Scientist: The target is a bacterial gamma carbonic anhydrase family protein: MAIYEFEEKRPVIAATAFIHPQATVIGEVSIGERCYIGAGAIIRGDYGSISIGDGTNVQENAVLHTEPTTALEIQENVLIGHAAIVHGPGVARKGATIGMGAVVNASFDLGEHSMLAAGSLLPPRREIPACKLAMGNPARVSKEIPEQQQTINRISVEFYQELAGRCQQSLKRLDK

The starting binder is a nanobody: EVQLVESGGGLVQAGGSLRLSCVASGIIIEFQIIAWYRQPPGNERDWVATILGRFTDYADSVKGRFTVSRDNAKNTLYLQMNSLEPEDTATYYCWDYERDIWGQGTLVTVSS

This is the structural model for those sequences.
């Protein structure tokens, strides 16, 4: 378990959150209930703060960091895909999806139930309106998210919330 | 080598019921995002329902009438369609999200 205090700032982690033993959490970080923090994820709130709302997943090898003296706010039920990089300050609002391998630059606002497609790069000081899809490098807002994609995003979040509970019960390290 | 094969379509009167099957090979459907789509004659494919594990969701037009279920031992997904309406007439497809693979479809015709 790689959970670190930095200069008197300690992570605050809800009891039902699952933190993989190979994840790294540093400093001023709050993690809500039923969160899934995957192997290799790095959440570093050393000179800035990071908050992660209930039901959010931060998947394997994702990196969350924020500029000094700023805040990164990840609201509830957000999906942050494998190897995504999220650099605050900024807010990912309720139900937003950050696709695997995406890069989110500072001063962003991802609207409720918005989506940044896998592999996309959102430049600094950009917004994605609620329920809109952005894609590309540089990412551009293209269209309303199709209904089926919204359902896929929602049930994927629920799947990770269930997985968090299953990992707390059944994930056992076999080597030392 | 991944295949999805739909079956169970046919002609049914309005108000009737029908159960479609989607048999998968080359993947284990329990851990896949699988969806049902339908294509009405002369129109584009419309989303119907999605399943991942025990989690399901439905298009508004079919909520309360259609139910998705899965038999893991048979690697088969089902679509139970109740209270069928003429507007439900379409070719029904199952679709694997991750691989973007479609079945060949099964035709459902609902007569008034």
């Amino acid at each position: 378990m790689a959970i670190y205090e930095f200069e008197e700032k300690r992570p605050v982690i809800a009891a039902t959150a699952f933190i993989h033993p190979q994840a790294t959490v540093i400093g001023e970080v709050s993690i809500g209930e039923r969160c899934y923090i995957g192997a290799g994820a790095i959440i570093r709130g050393d000179y800035g703060s990071i908050s992660i709302g209930d039901g959010t997943n931060v998947q394997e090898n994702a990196v969350l960091h924020t500029e000094p003296t700023t805040a990164l706010e990840i609201q509830e039920n957000v999906l942050i895909g494998h190897a995504a990089i999220v650099h605050g300050p900024g807010v990912a609002r309720k139900g937003a999806t950050i696709g695997m391998g995406a890069v989110v630059n500072a001063s962003f606002d991802l609207g409720e139930h918005s989506m940044l497609a896998a592999g996309s790069l959102l430049p600094p000081r950009r917004e994605i309106p609620a329920c809109k899809l952005a894609m590309g490098n540089p990412a551009r807002v293209s269209k309303e998210i199709p209904e089926q994609q919204q359902t896929i995003n929602r049930i994927s979040v629920e799947f990770y919330q269930e997985l968090a509970g299953r990992c707390q019960q059944s994930l056992k390290r076999l080597d030392k | 080598e991944v295949q999805l094969v739909e079956s169970g379509g046919g002609l049914v009167q309005a108000g009737g019921s029908l159960r479609l099957s989607c048999v998968a090979s080359g993947i284990i459907i329990e851990f896949q995002i699988i969806a049902w789509y339908r294509q009405p004659p002369g129109n584009e494919r419309d989303w119907v329902a999605t399943i991942l594990g025990r989690f399901t969701d439905y298009a508004d037009s079919v909520k309360g009438r259609f139910t998705v279920s899965r038999d893991n031992a048979k690697n088969t997904l089902y679509l139970q369609m109740n209270s069928l309406e003429p507007e439900d007439t379409a070719t029904y497809y199952c679709w694997d999200y991750e691989r973007d693979i479609w079945g060949q479809g099964t035709l459902v015709t609902v007569s008034s």

Where do they meet?

Colleague: Every structure and binding effect here is computed, and none is measured. Numbering runs sequentially along each chain, with no antibody scheme. The site is a target helix spanning Glu147 to Glu162. Its hydrophobic Ile152, Ile155 and Phe159 meet the binder's Ile33 in CDR1, Thr50, Leu52 and Phe55 in CDR2, and Tyr97 in CDR3. The binder's Arg54 and Asp57 form salt bridges with the target's Glu162 and Arg154, while framework Tyr37 and Trp47 lie against the target's Gln148.

Scientist: Is Asp57→Tyr in the binder deleterious to binding?

Colleague: No, it is predicted to be neutral. Asp57's salt bridge to the target's Arg154 and hydrogen bond to Thr151 go. In a shifted pose, the tyrosine rests on the target's Ile155 and hydrogen-bonds to Glu162. Gains and losses seem to cancel, and the starting design remains the incumbent, our best so far.

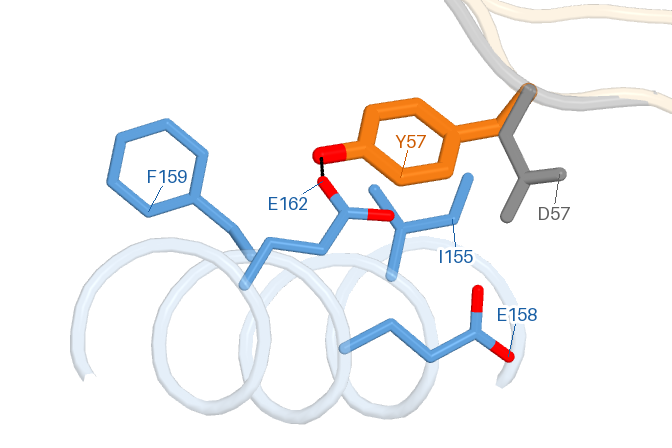
Asp57→Tyr near the target's Ile155, Glu158, Phe159 and Glu162, with the old binder laid onto the new pose, the old side chain gray, the new orange and target residues blue. Dashes in these pictures mark polar contacts in a single prediction; the description keeps to bonds found in a majority of the models.

Scientist: I need a binder at least as good as the incumbent. Does Asp57→Lys + Ala59→Tyr clear that bar?

Colleague: No, it is predicted to fall far short, with no reliable placement on the target. Lysine would put a positive charge by the target's Arg154, and tyrosine adds bulk where CDR2's Ala59 only grazes the target's Glu147. Either could be responsible.

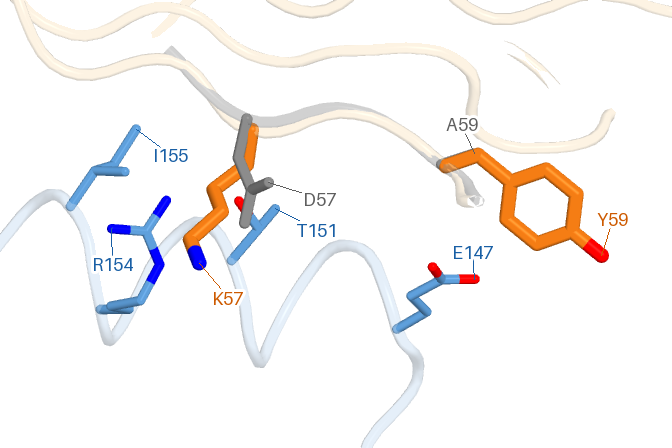
Asp57→Lys + Ala59→Tyr laid onto the earlier pose, with the target's Glu147, Thr151, Arg154 and Ile155.

Scientist: Suppose Gln32→Val + Thr50→Val + Ile51→Leu were introduced. What would happen to binding?

Colleague: It is predicted to improve, making this the incumbent. Valine keeps Thr50's contact with the target's Ile155 but swaps a hydroxyl for a methyl, which may suit that greasy surface. Position 32 in CDR1 stays clear of the target, and 51 still just brushes Ile155. The binder's Tyr97 now leans on the target's Gln149, while Asp57 loses its hydrogen bond to Thr151. No single change can take the credit.

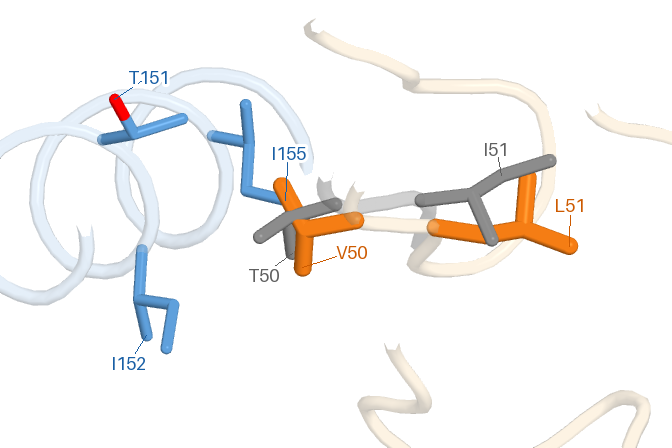
Thr50→Val and Ile51→Leu with the target's Thr151, Ile152 and Ile155.

Scientist: I'd welcome your opinion on whether Leu52→Val + Tyr97→Leu pushes affinity up or down.

Colleague: Sharply down in the prediction, and the pose becomes uncertain. Valine may be too short to reach the target's Ile155 and Phe159 as Leu52 does. Leucine at 97 cannot make the tyrosine's hydrogen bond to the target's Gln149, and lacks its ring to cover Ile152.

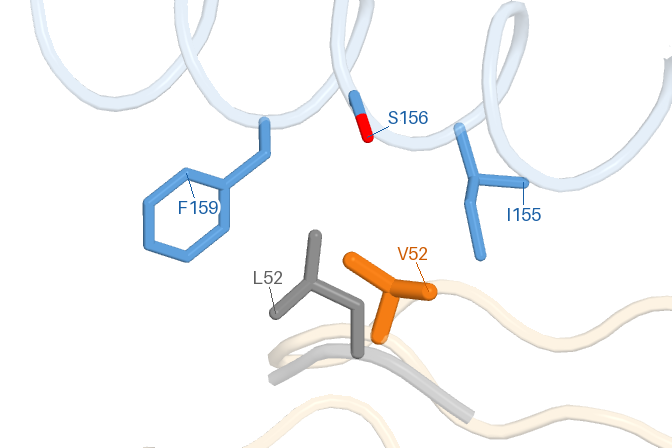
Leu52→Val laid onto the earlier pose, with the target's Ile155, Ser156 and Phe159.

Scientist: Does Leu52→Arg + Phe55→Leu harm binding?

Colleague: Yes, severely, by the prediction, and no convincing pose emerges. Arginine would bring a charge against the target's hydrophobic Ile155 and Phe159. Leucine offers less surface than Phe55, whose ring stretches across the target's Ile155, Glu158, Phe159 and Glu162. Both are plausible costs.

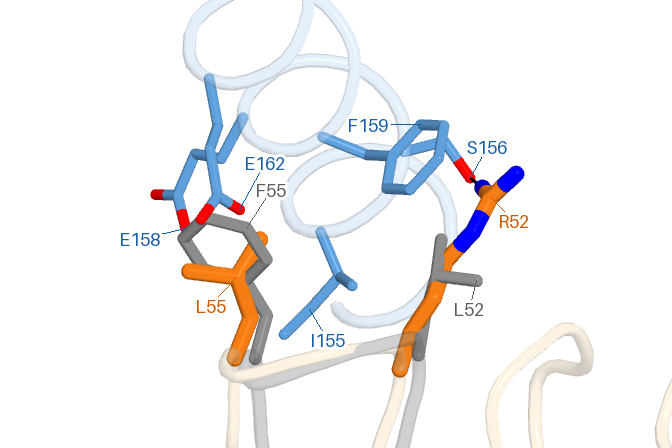
Leu52→Arg + Phe55→Leu with the target's Ile155, Ser156, Glu158, Phe159 and Glu162.

Scientist: Does Leu52→Met + Asp57→Tyr at least match the incumbent?

Colleague: No, its predicted binding is weaker. Methionine keeps the target's Phe159 but loses Ile155. Tyr57 again gives up Arg154 to reach Ile155 and Glu162, and the pose shifts, bringing the binder's Arg54 near the like-charged Arg166 of the target. Tyr57 alone is neutral in the starting design, so I suspect the methionine or the combination, though the background differs.

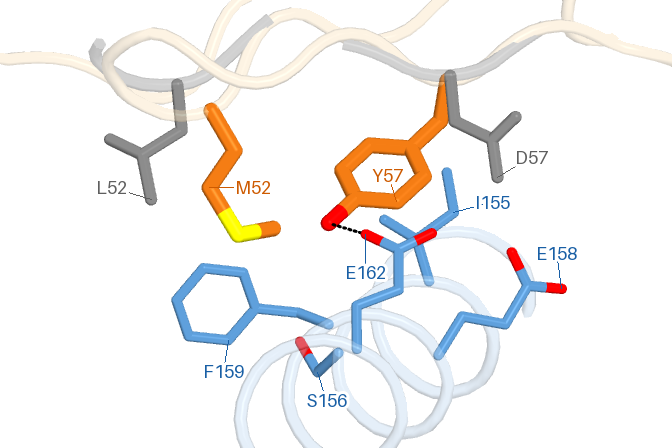
Leu52→Met + Asp57→Tyr with the target's Ile155, Ser156, Glu158, Phe159 and Glu162, the old binder laid onto the new pose.

Scientist: What would Ile34→Met do to binding?

Colleague: Probably little at all, the prediction says. Neither side chain at this CDR1 position makes lasting contact with the target, and both are hydrophobic and similar in size. The incumbent keeps Ile34.

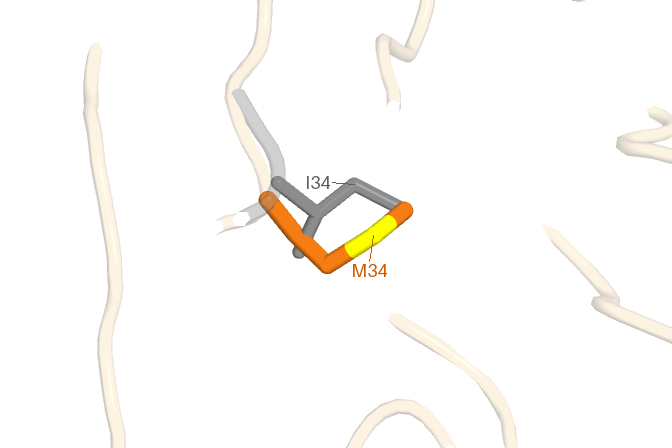
Ile34→Met, with no target residue close enough to draw.

Scientist: Does Leu52→Ile + Phe55→Leu + Tyr97→Arg move affinity up or down?

Colleague: Far down, as modelled, with no dependable pose. Isoleucine branches nearer the backbone than leucine and may fit the target's Ile155 and Phe159 less well. Position 55 loses its ring, and 97 trades the ring against the target's Ile152 for a flexible, charged chain. Their shares cannot be separated.

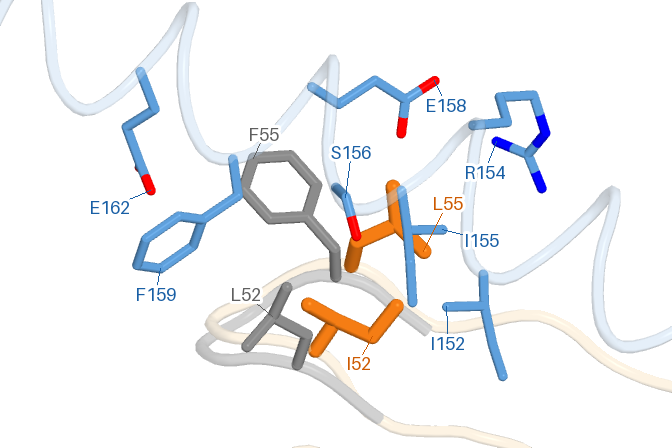
Leu52→Ile and Phe55→Leu laid onto the earlier pose, with the target's Ile152, Ile155, Phe159 and neighbors.

Scientist: Is Tyr58→Gly deleterious?

Colleague: No, it is predicted to be advantageous, and it becomes the incumbent. Neither residue at this CDR2 position steadily touches the target, but the binder's Leu52 now also reaches the target's Ser156. Glycine's backbone freedom may let the loop settle more closely, though that is an inference.

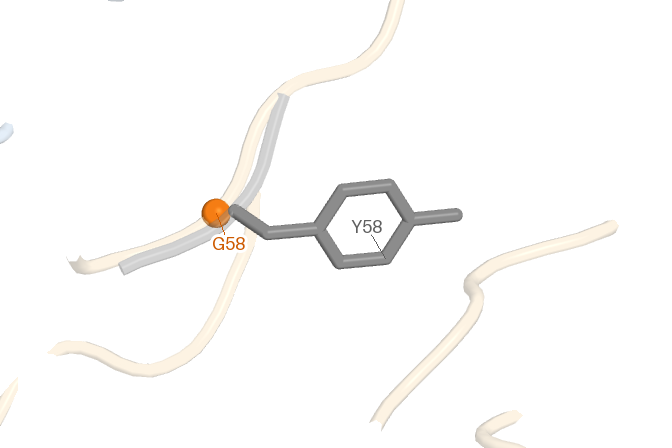
Tyr58→Gly, with no target residue within drawing range.

Scientist: Would Asp57→Ser + Tyr97→Trp hold up against this incumbent?

Colleague: No, it is predicted to bind much more weakly. Serine hydrogen-bonds to the target's Arg154, but without aspartate's charge or its contact with Thr151. Tryptophan still covers the target's Ile152 but loses Gln149, hydrogen bond included. The binder's Leu52 also parts from Ser156. The polar contacts may matter beyond simple packing, though neither change is isolated.

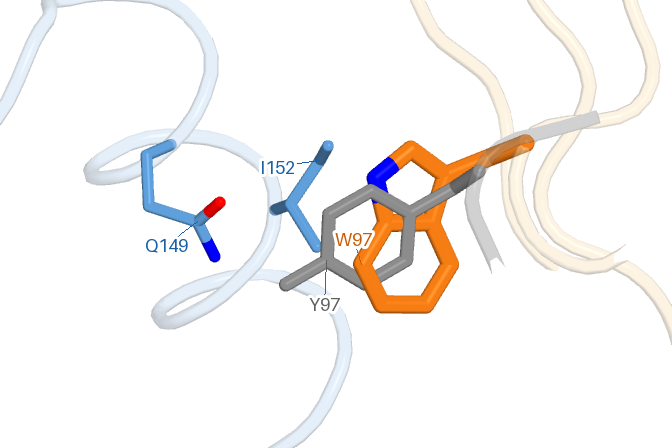
Tyr97→Trp with the target's Gln149 and Ile152.

Scientist: Suppose Ile34→Met were introduced now, alongside Gly58. What then?

Colleague: Again, little difference is predicted. The side chain still has no steady partner on the target, and the incumbent stands.

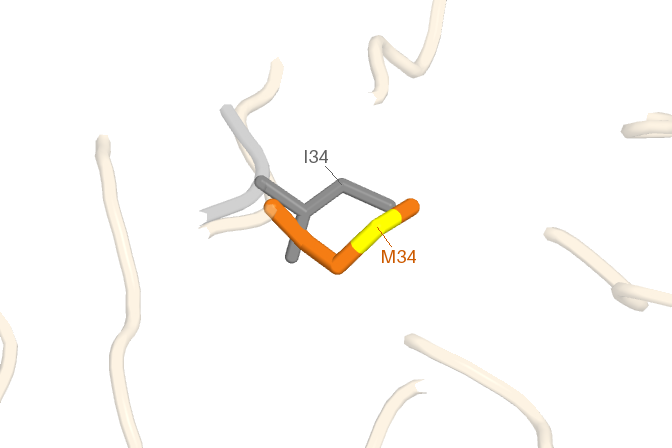
Ile34→Met, with no target residue near enough to show.

Scientist: Which way does Val50→Phe + Arg54→Tyr + Phe55→His push affinity?

Colleague: Steeply down, by prediction, leaving the pose unresolved. Phenylalanine may crowd the space Val50 fills against the target's Thr151, Ile152 and Ile155. Tyrosine cannot keep Arg54's salt bridge to the target's Glu162, and histidine sets a smaller, more polar ring against Ile155 and Phe159. Any of these could contribute.

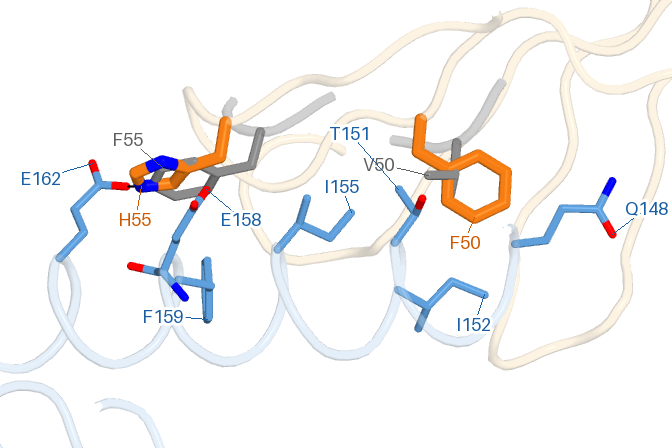
Val50→Phe and Phe55→His with the target's Thr151, Ile152, Ile155, Phe159 and neighbors.

Scientist: Does Phe31→Gly + Ala59→Pro hurt binding?

Colleague: No, it is predicted to help, and both changes are carried forward. Position 31 in CDR1 has no stable target contact either way, and proline, like alanine, only skims the target's Glu147. The binder's Asp60 no longer sits close to Glu147, however. Proline's rigid backbone might ease that repulsion, but the glycine could matter too.

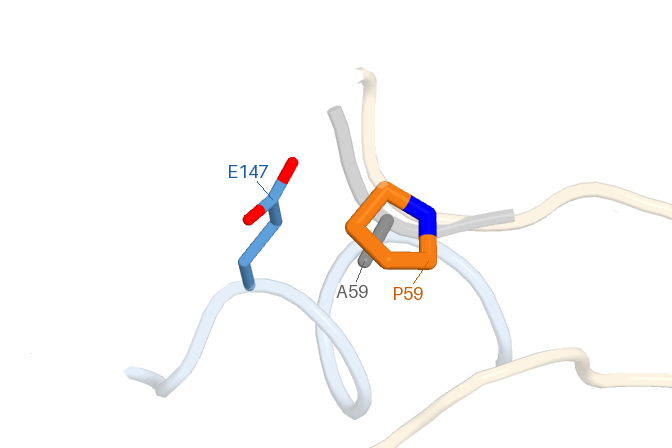
Ala59→Pro with the target's Glu147.

Scientist: Is Val50→Thr + Leu51→Ile + Gly58→Tyr at least as good as the incumbent?

Colleague: No, it falls short in the prediction. This restores three starting residues. Thr50 touches the target's Thr151 and Ile155 but loses Val50's contact with Ile152, while 51 and 58 remain peripheral. The binder's Tyr37 regains Gln148 and Asp57 its hydrogen bond to Thr151, yet these apparently do not compensate. That agrees with the earlier gains, without saying which reversal costs most.

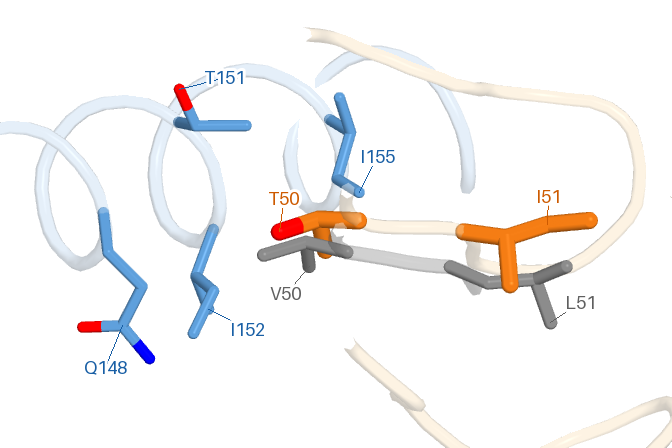
Val50→Thr and Leu51→Ile with the target's Gln148, Thr151, Ile152 and Ile155.

Scientist: What would happen with Leu52→Ile + Arg54→Asp + Phe55→Arg?

Colleague: Binding is expected to weaken greatly, and no trustworthy pose is found. Aspartate would face the target's Glu162 with a like charge. Arginine at 55 might pair with nearby glutamates, but it replaces the ring covering the target's Ile155 and Phe159. Isoleucine also reshapes the side chain facing that patch.

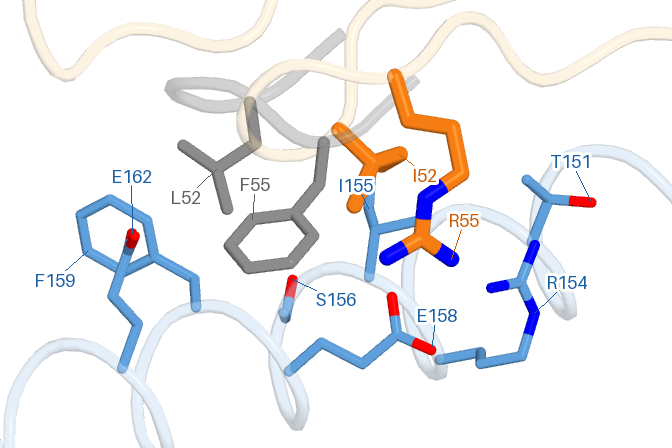
Leu52→Ile and Phe55→Arg laid onto the earlier pose, with the target's Ile155, Glu158, Phe159, Glu162 and neighbors.

Scientist: And your opinion on Val50→Pro + Trp95→Phe + Tyr97→Asp, up or down?

Colleague: Well down, as computed, with no settled placement. Proline removes a backbone hydrogen-bond donor and may distort the strand that presents Val50 to the target's Ile152 and Ile155. Aspartate puts a charge where Tyr97's ring meets Ile152. Trp95 in CDR3 has no steady target contact, so contacts say little about its part.

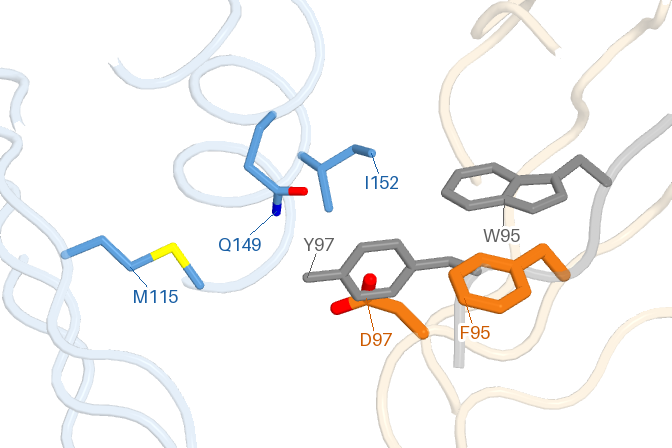
Trp95→Phe and Tyr97→Asp with the target's Met115, Gln149 and Ile152.

Scientist: Which design is best overall?

Colleague: The incumbent carrying Phe31→Gly + Gln32→Val + Thr50→Val + Ile51→Leu + Tyr58→Gly + Ala59→Pro. It is predicted to bind far better than the start, with moderate confidence in the modelled interface.

Its sequence is: EVQLVESGGGLVQAGGSLRLSCVASGIIIEGVIIAWYRQPPGNERDWVAVLLGRFTDGPDSVKGRFTVSRDNAKNTLYLQMNSLEPEDTATYYCWDYERDIWGQGTLVTVSS

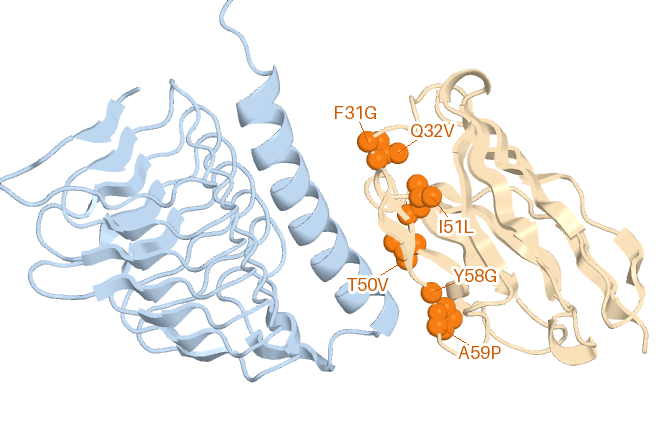
The whole final complex, with the target pale blue, the binder pale orange and side chains that differ from the start as orange spheres.

Scientist: So what does this target want from a binder?

Colleague: The predictions favor close hydrophobic cover of the target's Ile152, Ile155 and Phe159. On the binder, that means Ile33, a compact Val50, Leu52 and an aromatic Phe55, with Trp47 covering the target's Glu147, Gln148 and Thr151. At the edges, the binder's Tyr97 supplies a ring for Ile152 and a hydrogen bond for Gln149, while Arg54 pairs with Glu162 and Asp57 with Arg154. The last pairing is negotiable, since tyrosine at 57 can break even in another pose.

Gains come from rounds that keep those side chains or make 50 less polar, and that alter residues with little direct contact, such as Gly58 alone or Gly31 with Pro59. The predictions disfavor charges against the hydrophobic patch, reversed charges at 54 or 57, bulk or proline at 50, and replacing Leu52, Phe55 or Tyr97. Those warnings all come from combined changes, so each is firmer for the group than for any one residue.